Fitting an antibody to a DUF4402 domain-containing protein

An arginine stood out on the strands that formed this site, its long, positively charged side chain offering both a surface for packing and donors for hydrogen bonds. It belonged to the target, a DUF4402 domain-containing protein from Pseudomonadota, and the binder was an antibody Fv. All structures and binding outcomes here were computed, and none came from an assay.

Target sequence: MKSVVVALIALFTLHLAYNASSATTADISTHNSDQFYDINMEILVSGEITSKPRIILKVGGSGSIELSSDEDNYLIAVQTGSPQIESGEVLVPTSFDFTYETQGEAGKINTRMNLPLGQTVYLGSKTNMDGDVQLNASINVIAEAPKW

Starting design: VH: DVQLQESGPSLVKPSQTLSLTCSVTGDSITNSYWSWIRKFPGNRLEYMGYVYNDGDIYYNPSLKSRISITRDTSKNQYYLDLNSVTTEDTATYYCANTYDGYWGQGTLVTVSA VL: DIVLTQSPATLSVTPGNSVSLSCRASQSVDKILHWYQQKSHESPRLLIKYAHFKESGIPSRFRGRGRGTRFRLSINSVETEDFGMYFCQQSIINSETFGGGTKLEIK

Predicted complex (target, then binder):
């Protein structure tokens, strides 16, 4: 049983390594200029996750995601640069522009930073009448865009 | 309510340094983008540069050897220095936060002998 | 260096008619393109961010669209208050440029 699980994990890991986990800035440069960022975000209101938007961008690409409900509306615009290596760590230049309206309150969060791969990073927060609104994000490199 | 106000000379001689101040009220210049933009005769706009958050700087490459943007967070002011001006630097100069859409009223600076 | 080319340079229109203003980028800016209005003796006013998202308080007659290198700003049923200069601007990381502008004037 354990041998079969190890083999499936190895095959799944190899598939993921093809998409993301084998990628470093050097690997990205030598493998494929059409690689993508998989960007997963969390929006928290008063410490509770209320939305988990996801955007897929070509390396160096830009885009936005907008969500609406009866009570909450937001837009997140994302810009990315090419991966950089600093002290052996792969970092991705990013800019996040988060605009929201909740319960008649409006706010904006803008953050520029170089994100490490695979880590959820605090991007910022703003105090509203309903409590704090916070944005977090993580970024990984993948070889192909997931099918929609 | 966020307000930006440009101040400085309206006339500068060629080869001198143009120095302007932007005074900001209603928001802190330690957050977001704080930029200088100029409008030439004939209505062309040029993005000159910005300071961001903890002092990260962007300069327009065409101005890179002549431009300096600095700030004084205790006064909530940021500054433009443009060295070695010529008559082609005659323009209306704006301080702005283009991310939030805030602009000063603009100040005309003429470069003339 | 990303060049934004706006056309036409001048657009004359009778109030009540609709117009479309063009902005073309020399290389892709994806959706990182913004539209400004500047009336005589006023500072620029941000109308639209990220190609199509209207800023708060911008009338519904304004509509933006585009991605990559080609962008348009439409104004349905132009009102007298709409006359002035219109600029596109891109804000790709480490690159900030304006287009040359389109003057919208009364016919």
């Amino acid at each position: 049983m354990k041998s079969v699980v190890v083999a499936l994990i190895a095959l799944f890991t190899l598939h993921l390594a093809y998409n993301a986990s084998s990628a470093t800035t050097a690997d990205i440069s030598t493998h494929n200029s059409d690689q993508f960022y998989d960007i997963n975000m969390e929006i928290l209101v008063s410490g509770e996750i209320t939305s988990k938007p996801r955007i897929i961008l070509k390396v160096g690409g830009s885009g936005s995601i907008e969500l609406s409900s009866d009570e909450d509306n937001y837009l997140i615009a994302v810009q990315t640069g090419s991966p950089q290596i600093e002290s052996g760590e792969v970092l991705v230049p990013t800019s996040f522009d988060f605009t929201y309206e909740t319960q008649g309150e409006a706010g904006k969060i803008n953050t520029r930073m170089n994100l490490p791969l695979g880590q959820t990073v605090y991007l910022g927060s703003k105090t509203n009448m309903d409590g704090d609104v916070q944005l977090n994000a993580s970024i990984n490199v993948i070889a192909e865009a997931p099918k929609w | 309510d966020v307000q930006l106000q440009e101040s400085g000379p309206s006339l500068v001689k060629p080869s001198q340094t143009l120095s302007l101040t932007c005074s900001v009220t209603g928001d802190s210049i330690t957050n977001s983008y704080w930029s200088w933009i100029r409008k030439f005769p004939g209505n062309r706009l040029e993005y000159m540069g910005y300071v961001y958050n903890d002092g990260d700087i962007y300069y327009n490459p065409s101005l890179k050897s002549r431009i300096s943007i600095t700030r004084d967070t205790s006064k909530n002011q940021y500054y433009l220095d443009l060295n070695s001006v010529t008559t082609e630097d005659t323009a209306t100069y704006y301080c702005a936060n283009t991310y939030d859409g805030y602009w000063g009223q603009g100040t005309l600076v003429t470069v003339s002998a | 260096d990303i060049v934004l080319t706006q056309s036409p340079a001048t657009l004359s229109v009778t109030p009540g008619n609709s117009v479309s203003l063009s902005c073309r980028a020399s290389q892709s800016v994806d959706k990182i393109l913004h539209w400004y209005q500047q009336k005589s003796h006023e500072s620029p006013r941000l109308l639209i961010k990220y190609a199509h998202f209207k800023e708060s308080g911008i009338p519904s007659r304004f509509r933006g669209r585009g991605r990559g290198t080609r962008f348009r700003l439409s104004i349905n049923s132009v009102e007298t208050e709409d006359f002035g200069m219109y600029f596109c601007q891109q804000s790709i990381i480490n690159s900030e440029t304006f287009g040359g502008g389109t003057k919208l004037e009364i016919k």

H: and L: mark the binder's heavy and light chains, each numbered sequentially, and residues without a prefix are the target's. At the outset, H:Y50 and H:Y52 hydrogen-bonded to the arginine, R112, while H:Y99 lay against D97 and N110. The light chain gripped Q79 and formed salt bridges from L:K49 to D97 and from L:E55 to K108. Each round modified the current lead, initially the starting design, and was judged against it.

The first round, L:D30->V in CDR-L1, had a strongly negative predicted effect. The aspartate had only grazed S62 and G63, yet with valine the complex could not be modelled reliably. Such faint contacts did not explain the size of the loss.

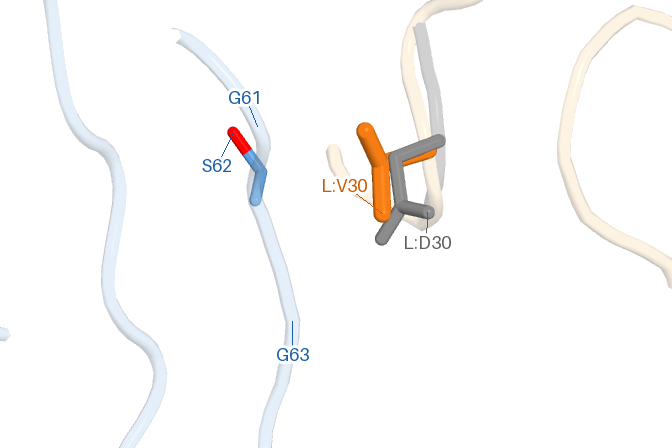
L:D30->V, overlaid on the earlier pose, with the old side chain gray, the new one orange and target residues G61, S62 and G63 blue. Here and below, any dashes link polar atoms that lie close in one sampled model; the text follows the consensus of the predictions, so the two can differ.

For H:Y52->F in CDR-H2, the predicted effect was positive, making this the current lead. Tyrosine had hydrogen-bonded to N110 and the backbone of R112, whereas phenylalanine kept only the packing on R112. The pose shifted, and hydrogen bonds appeared from H:D100 to K108 and N110 and from L:K49 to T99. The new fit apparently more than repaid the missing hydroxyl.

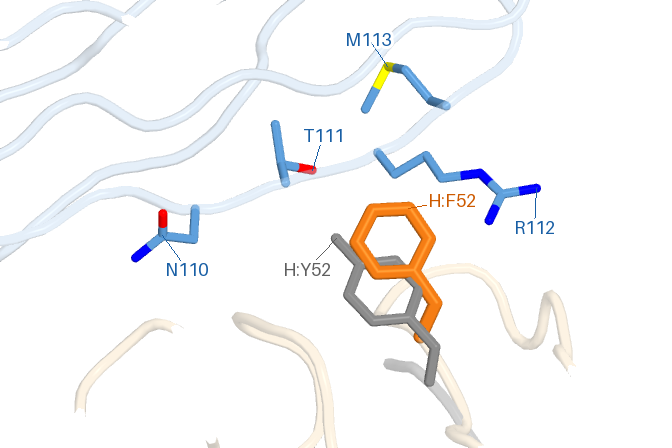
H:Y52->F beside N110, T111, R112 and M113.

L:D30->M was strongly negative in the prediction. The aspartate had just brushed S62, and methionine left no dependable pose. Since branched and flexible hydrophobic replacements fared alike, the position may have needed polarity or charge, although its contacts did not show why.

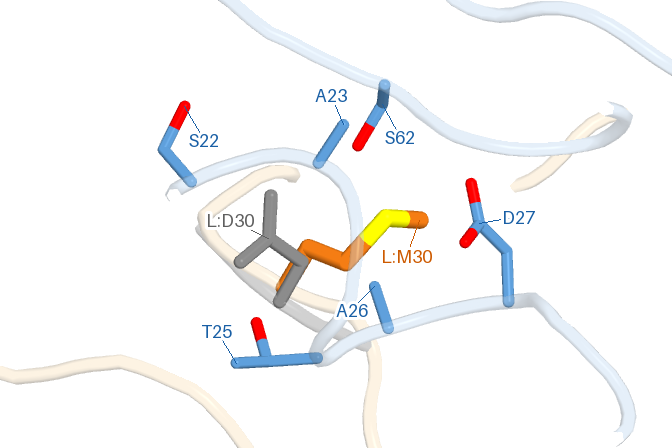
L:D30->M on the earlier pose, near S22, D27 and S62.

In CDR-L3, L:I93->H also had a large negative predicted effect. Isoleucine had packed against Q79, T94 and S95 and made a backbone hydrogen bond to Q79. No trustworthy pose emerged with histidine, whose flat, polar ring was perhaps a poor substitute for an aliphatic side chain.

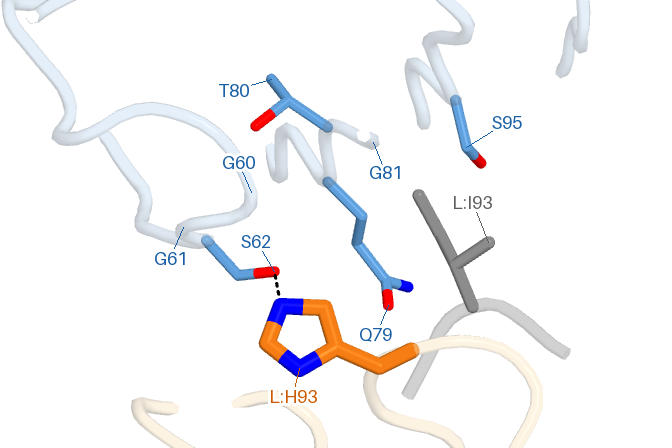
L:I93->H near Q79, T80 and S95.

The predicted effect of H:F52->T/H:N53->P was sharply negative. Phenylalanine had rested on R112, and asparagine had lightly touched T111, R112 and L123, but the variant's placement was uncertain. Threonine offers less packing surface and proline constrains the backbone, so either could have unsettled CDR-H2.

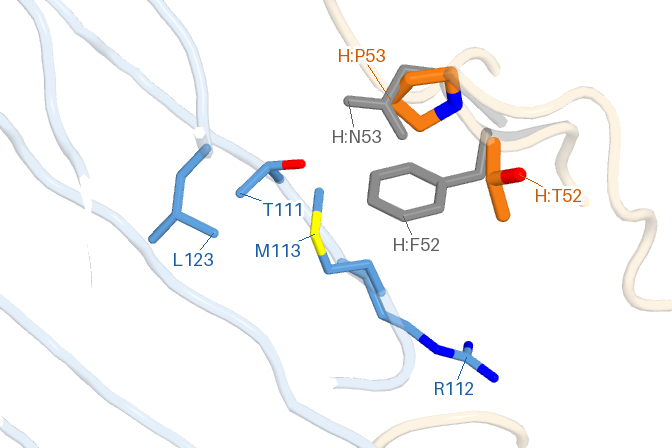
H:F52->T/H:N53->P on the earlier pose, beside T111, R112, M113 and L123.

H:Y33->W in CDR-H1 gave a positive predicted effect and became the current lead. Tryptophan preserved the tyrosine's packing along N110, T111 and R112 and added a hydrogen bond to N110. The indole probably suited this polar stretch because it combined a broad face with a hydrogen-bond donor.

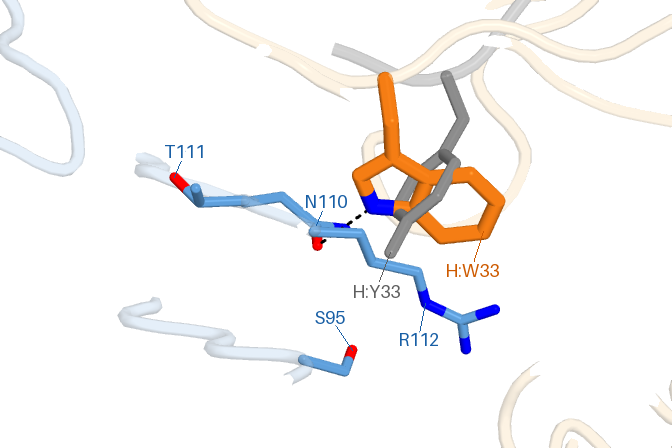
H:Y33->W with S95, N110, T111 and R112.

With H:D56->Y/L:I92->Y, the predicted effect was heavily negative. The CDR-H2 aspartate had hydrogen-bonded to N114 despite lying near the like-charged E86, and the CDR-L3 isoleucine had only skimmed Q79. The variant had no reliable pose. Added bulk or the lost hydrogen bond might have mattered, but the mutations were not tested separately.

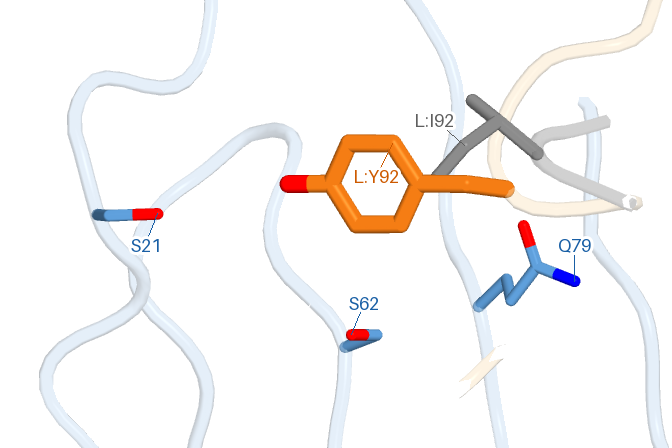
L:I92->Y on the earlier pose, near S21, S62 and Q79.

Next came H:W33->N, with a negative predicted effect. Asparagine scarcely reached N110, T111 and R112, and the hydrogen bond to N110 disappeared. So did the packing of H:F52 on N114 and H:N53 on M113, and the backbone hydrogen bond from L:S91 to R112. A donor without the large ring seemed insufficient.

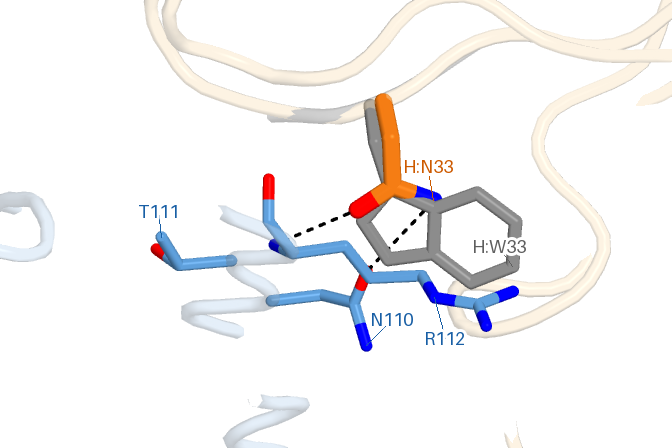
H:W33->N facing N110, T111 and R112.

The pair H:F52->L/L:F53->W was positive in its predicted effect, and both mutations passed into the current lead. Leucine retained packing on R112 and M113 but gave up N114. In CDR-L2, where phenylalanine had no persistent contact in the preceding lead, tryptophan spread over N73, Y74, L75 and T99. Hydrogen bonds also formed from H:N97 to N110 and from H:Y99 to Q79 and R112. The wider packing was a plausible cause, though neither mutation could be credited alone.

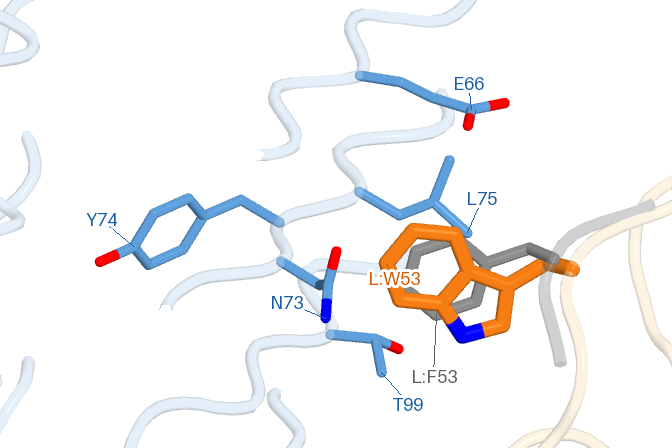
L:F53->W among E66, N73, Y74, L75 and T99.

A negative predicted effect followed H:W33->H/H:N53->D. Histidine still hydrogen-bonded to N110 but packed only on R112. Aspartate kept the asparagine's packing and its bonds to the R112 backbone, yet lost the hydrogen bond to T111. H:L52 and H:D54 also stopped packing on M113. New light-chain contacts with S62 and S95 apparently did not offset the thinner heavy-chain coverage.

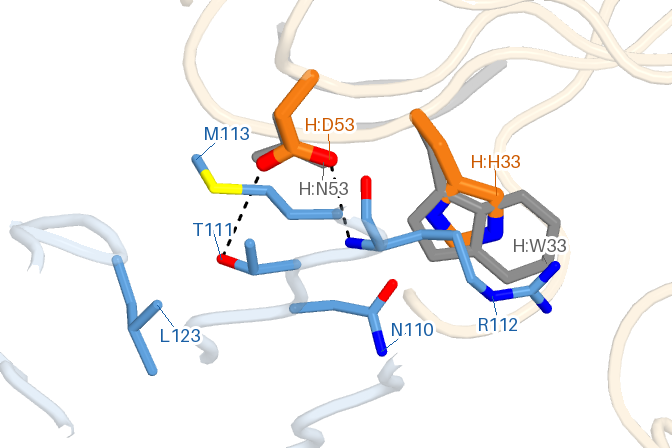
H:W33->H/H:N53->D alongside N110, T111, R112, M113 and L123.

For L:I93->D, the predicted effect was negative. The backbone hydrogen bond to Q79 survived, as it needed no particular side chain, but packing on P93, T94 and R112 vanished. Hydrogen bonds from H:N97 to N110, H:Y99 to Q79 and L:S91 to R112 were lost too. Together with the histidine result, this suggested a preference for a nonpolar side chain.

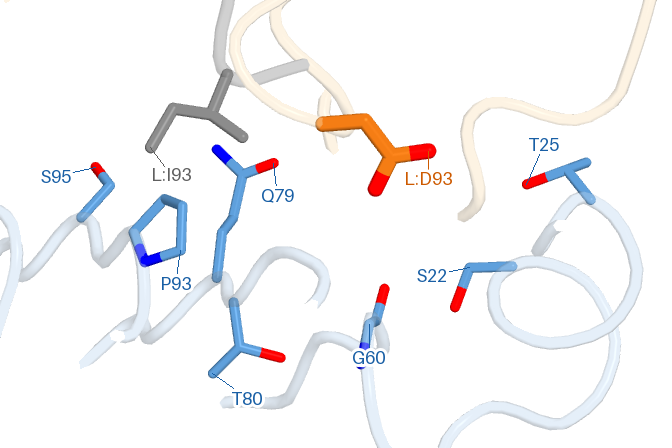
L:I93->D near Q79, T80, P93 and S95.

H:W33->Y/L:S91->Y proved negative in the prediction. The heavy-chain tyrosine packed on and hydrogen-bonded to R112 but relinquished N110 and T111. The CDR-L3 tyrosine kept serine's backbone bonds to Q79 and R112 and added packing on the arginine. Hydrogen bonds from H:N53, H:N97 and H:Y99 to T111, N110 and Q79, respectively, disappeared. Extra contact with R112 seemed a poor trade for these losses.

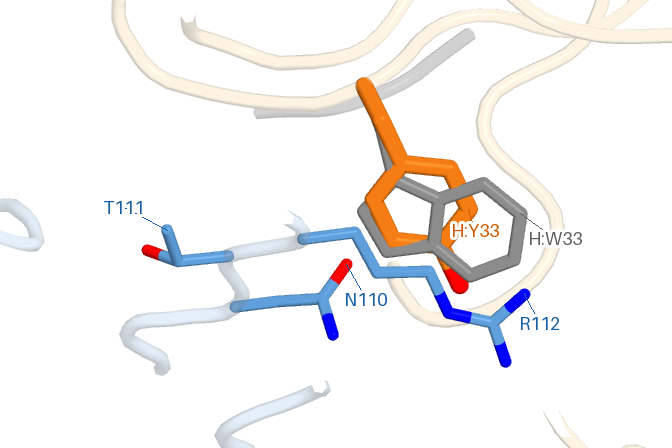
H:W33->Y next to N110, T111 and R112.

The predicted effect of H:T98->Y in CDR-H3 was negative. Neither side chain contacted the target consistently, but the pose moved, and H:S32 and H:W33 lost their hold on N110. This happened alongside new salt bridges from H:D56 to R112 and H:D100 to K108. The larger ring presumably acted indirectly, perhaps by reshaping the loop.

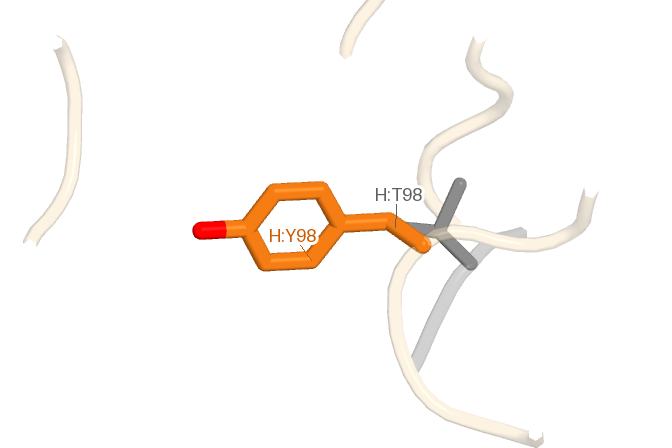
H:T98->Y, with no target residue close enough to be drawn.

H:N31->S in CDR-H1 had an essentially neutral predicted effect and was not retained. Asparagine had grazed N110 and Y122, and serine grazed only N110, consistent with a peripheral position. Hydrogen bonds from H:N53 to T111 and H:N97 to N110 lapsed without evident cost, so their loss alone probably did not explain earlier setbacks.

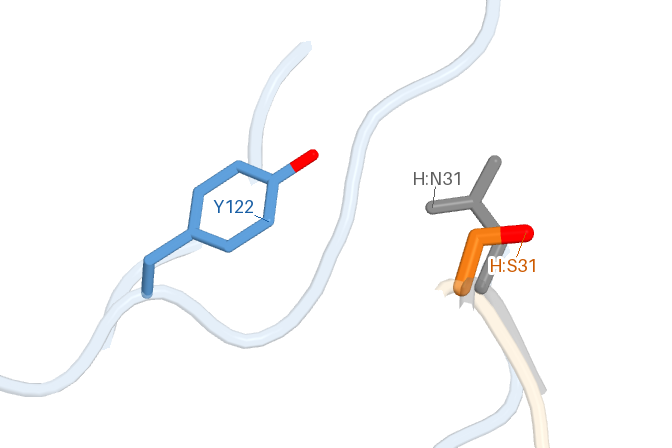
H:N31->S near Y122.

For H:D54->N/L:E55->L, the predicted effect was large and negative. The CDR-H2 aspartate had packed on M113 and the CDR-L2 glutamate had formed a salt bridge with K108, but neither replacement held a steady contact. H:D100 took up a salt bridge with K108, while H:S32 lost its bond to the N110 backbone. Removing the lysine's original partner was a likely contributor, though that mutation was never isolated.

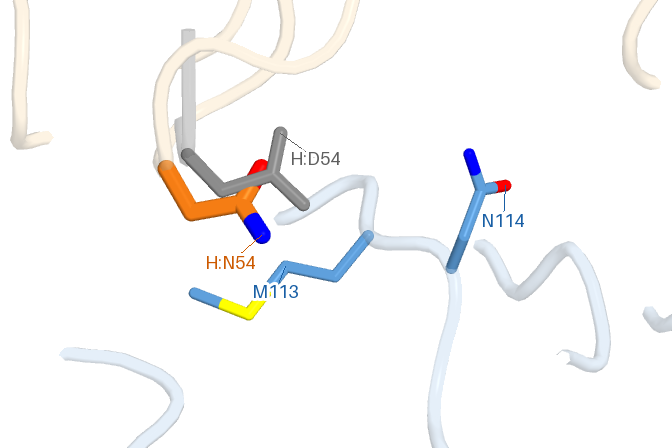
H:D54->N beside M113 and N114.

The best design was therefore the one from the ninth round, differing from the start by H:Y33->W/H:Y52->L/L:F53->W. Its interface was modelled with confidence, and its predicted binding was far better than the starting design's.

Final design: VH: DVQLQESGPSLVKPSQTLSLTCSVTGDSITNSWWSWIRKFPGNRLEYMGYVLNDGDIYYNPSLKSRISITRDTSKNQYYLDLNSVTTEDTATYYCANTYDGYWGQGTLVTVSA VL: DIVLTQSPATLSVTPGNSVSLSCRASQSVDKILHWYQQKSHESPRLLIKYAHWKESGIPSRFRGRGRGTRFRLSINSVETEDFGMYFCQQSIINSETFGGGTKLEIK

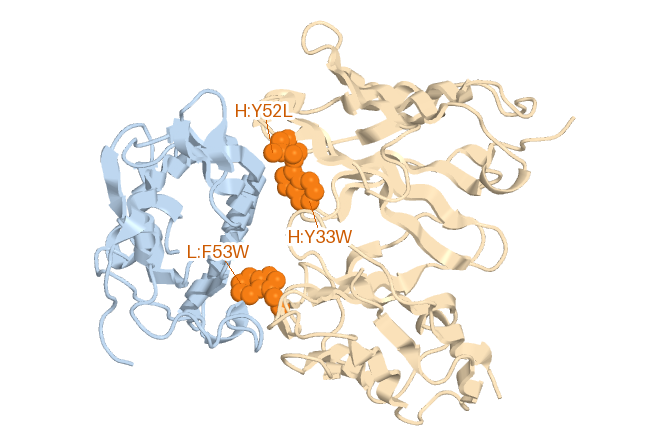
The final complex, with the target pale blue, the binder pale orange and the side chains that differ from the start as orange spheres.

The predictions favored broad coverage of the target strand from N110 to N114. That meant tryptophan at H:33 for packing and hydrogen bonding, a hydrophobic phenylalanine or leucine at H:52, and asparagine at H:53 meeting the strand's backbone. R112 was further held by H:Y50, H:Y99 and a salt bridge from L:E96. On the light chain, the favored design had isoleucine at L:93, tryptophan at L:53 over N73 to L75, and complementary charges at L:K49 and L:E55 for D97 and K108.

The predictions disfavored smaller side chains at H:33, polar ones at L:93, hydrophobic replacements for L:D30 and a bulky ring at H:98, even though the last two positions had little or no target contact. Proline at H:53, tyrosines at H:56, L:91 and L:92, and removal of the acids at H:54 and L:55 also warranted caution, although each was tested only as part of a pair.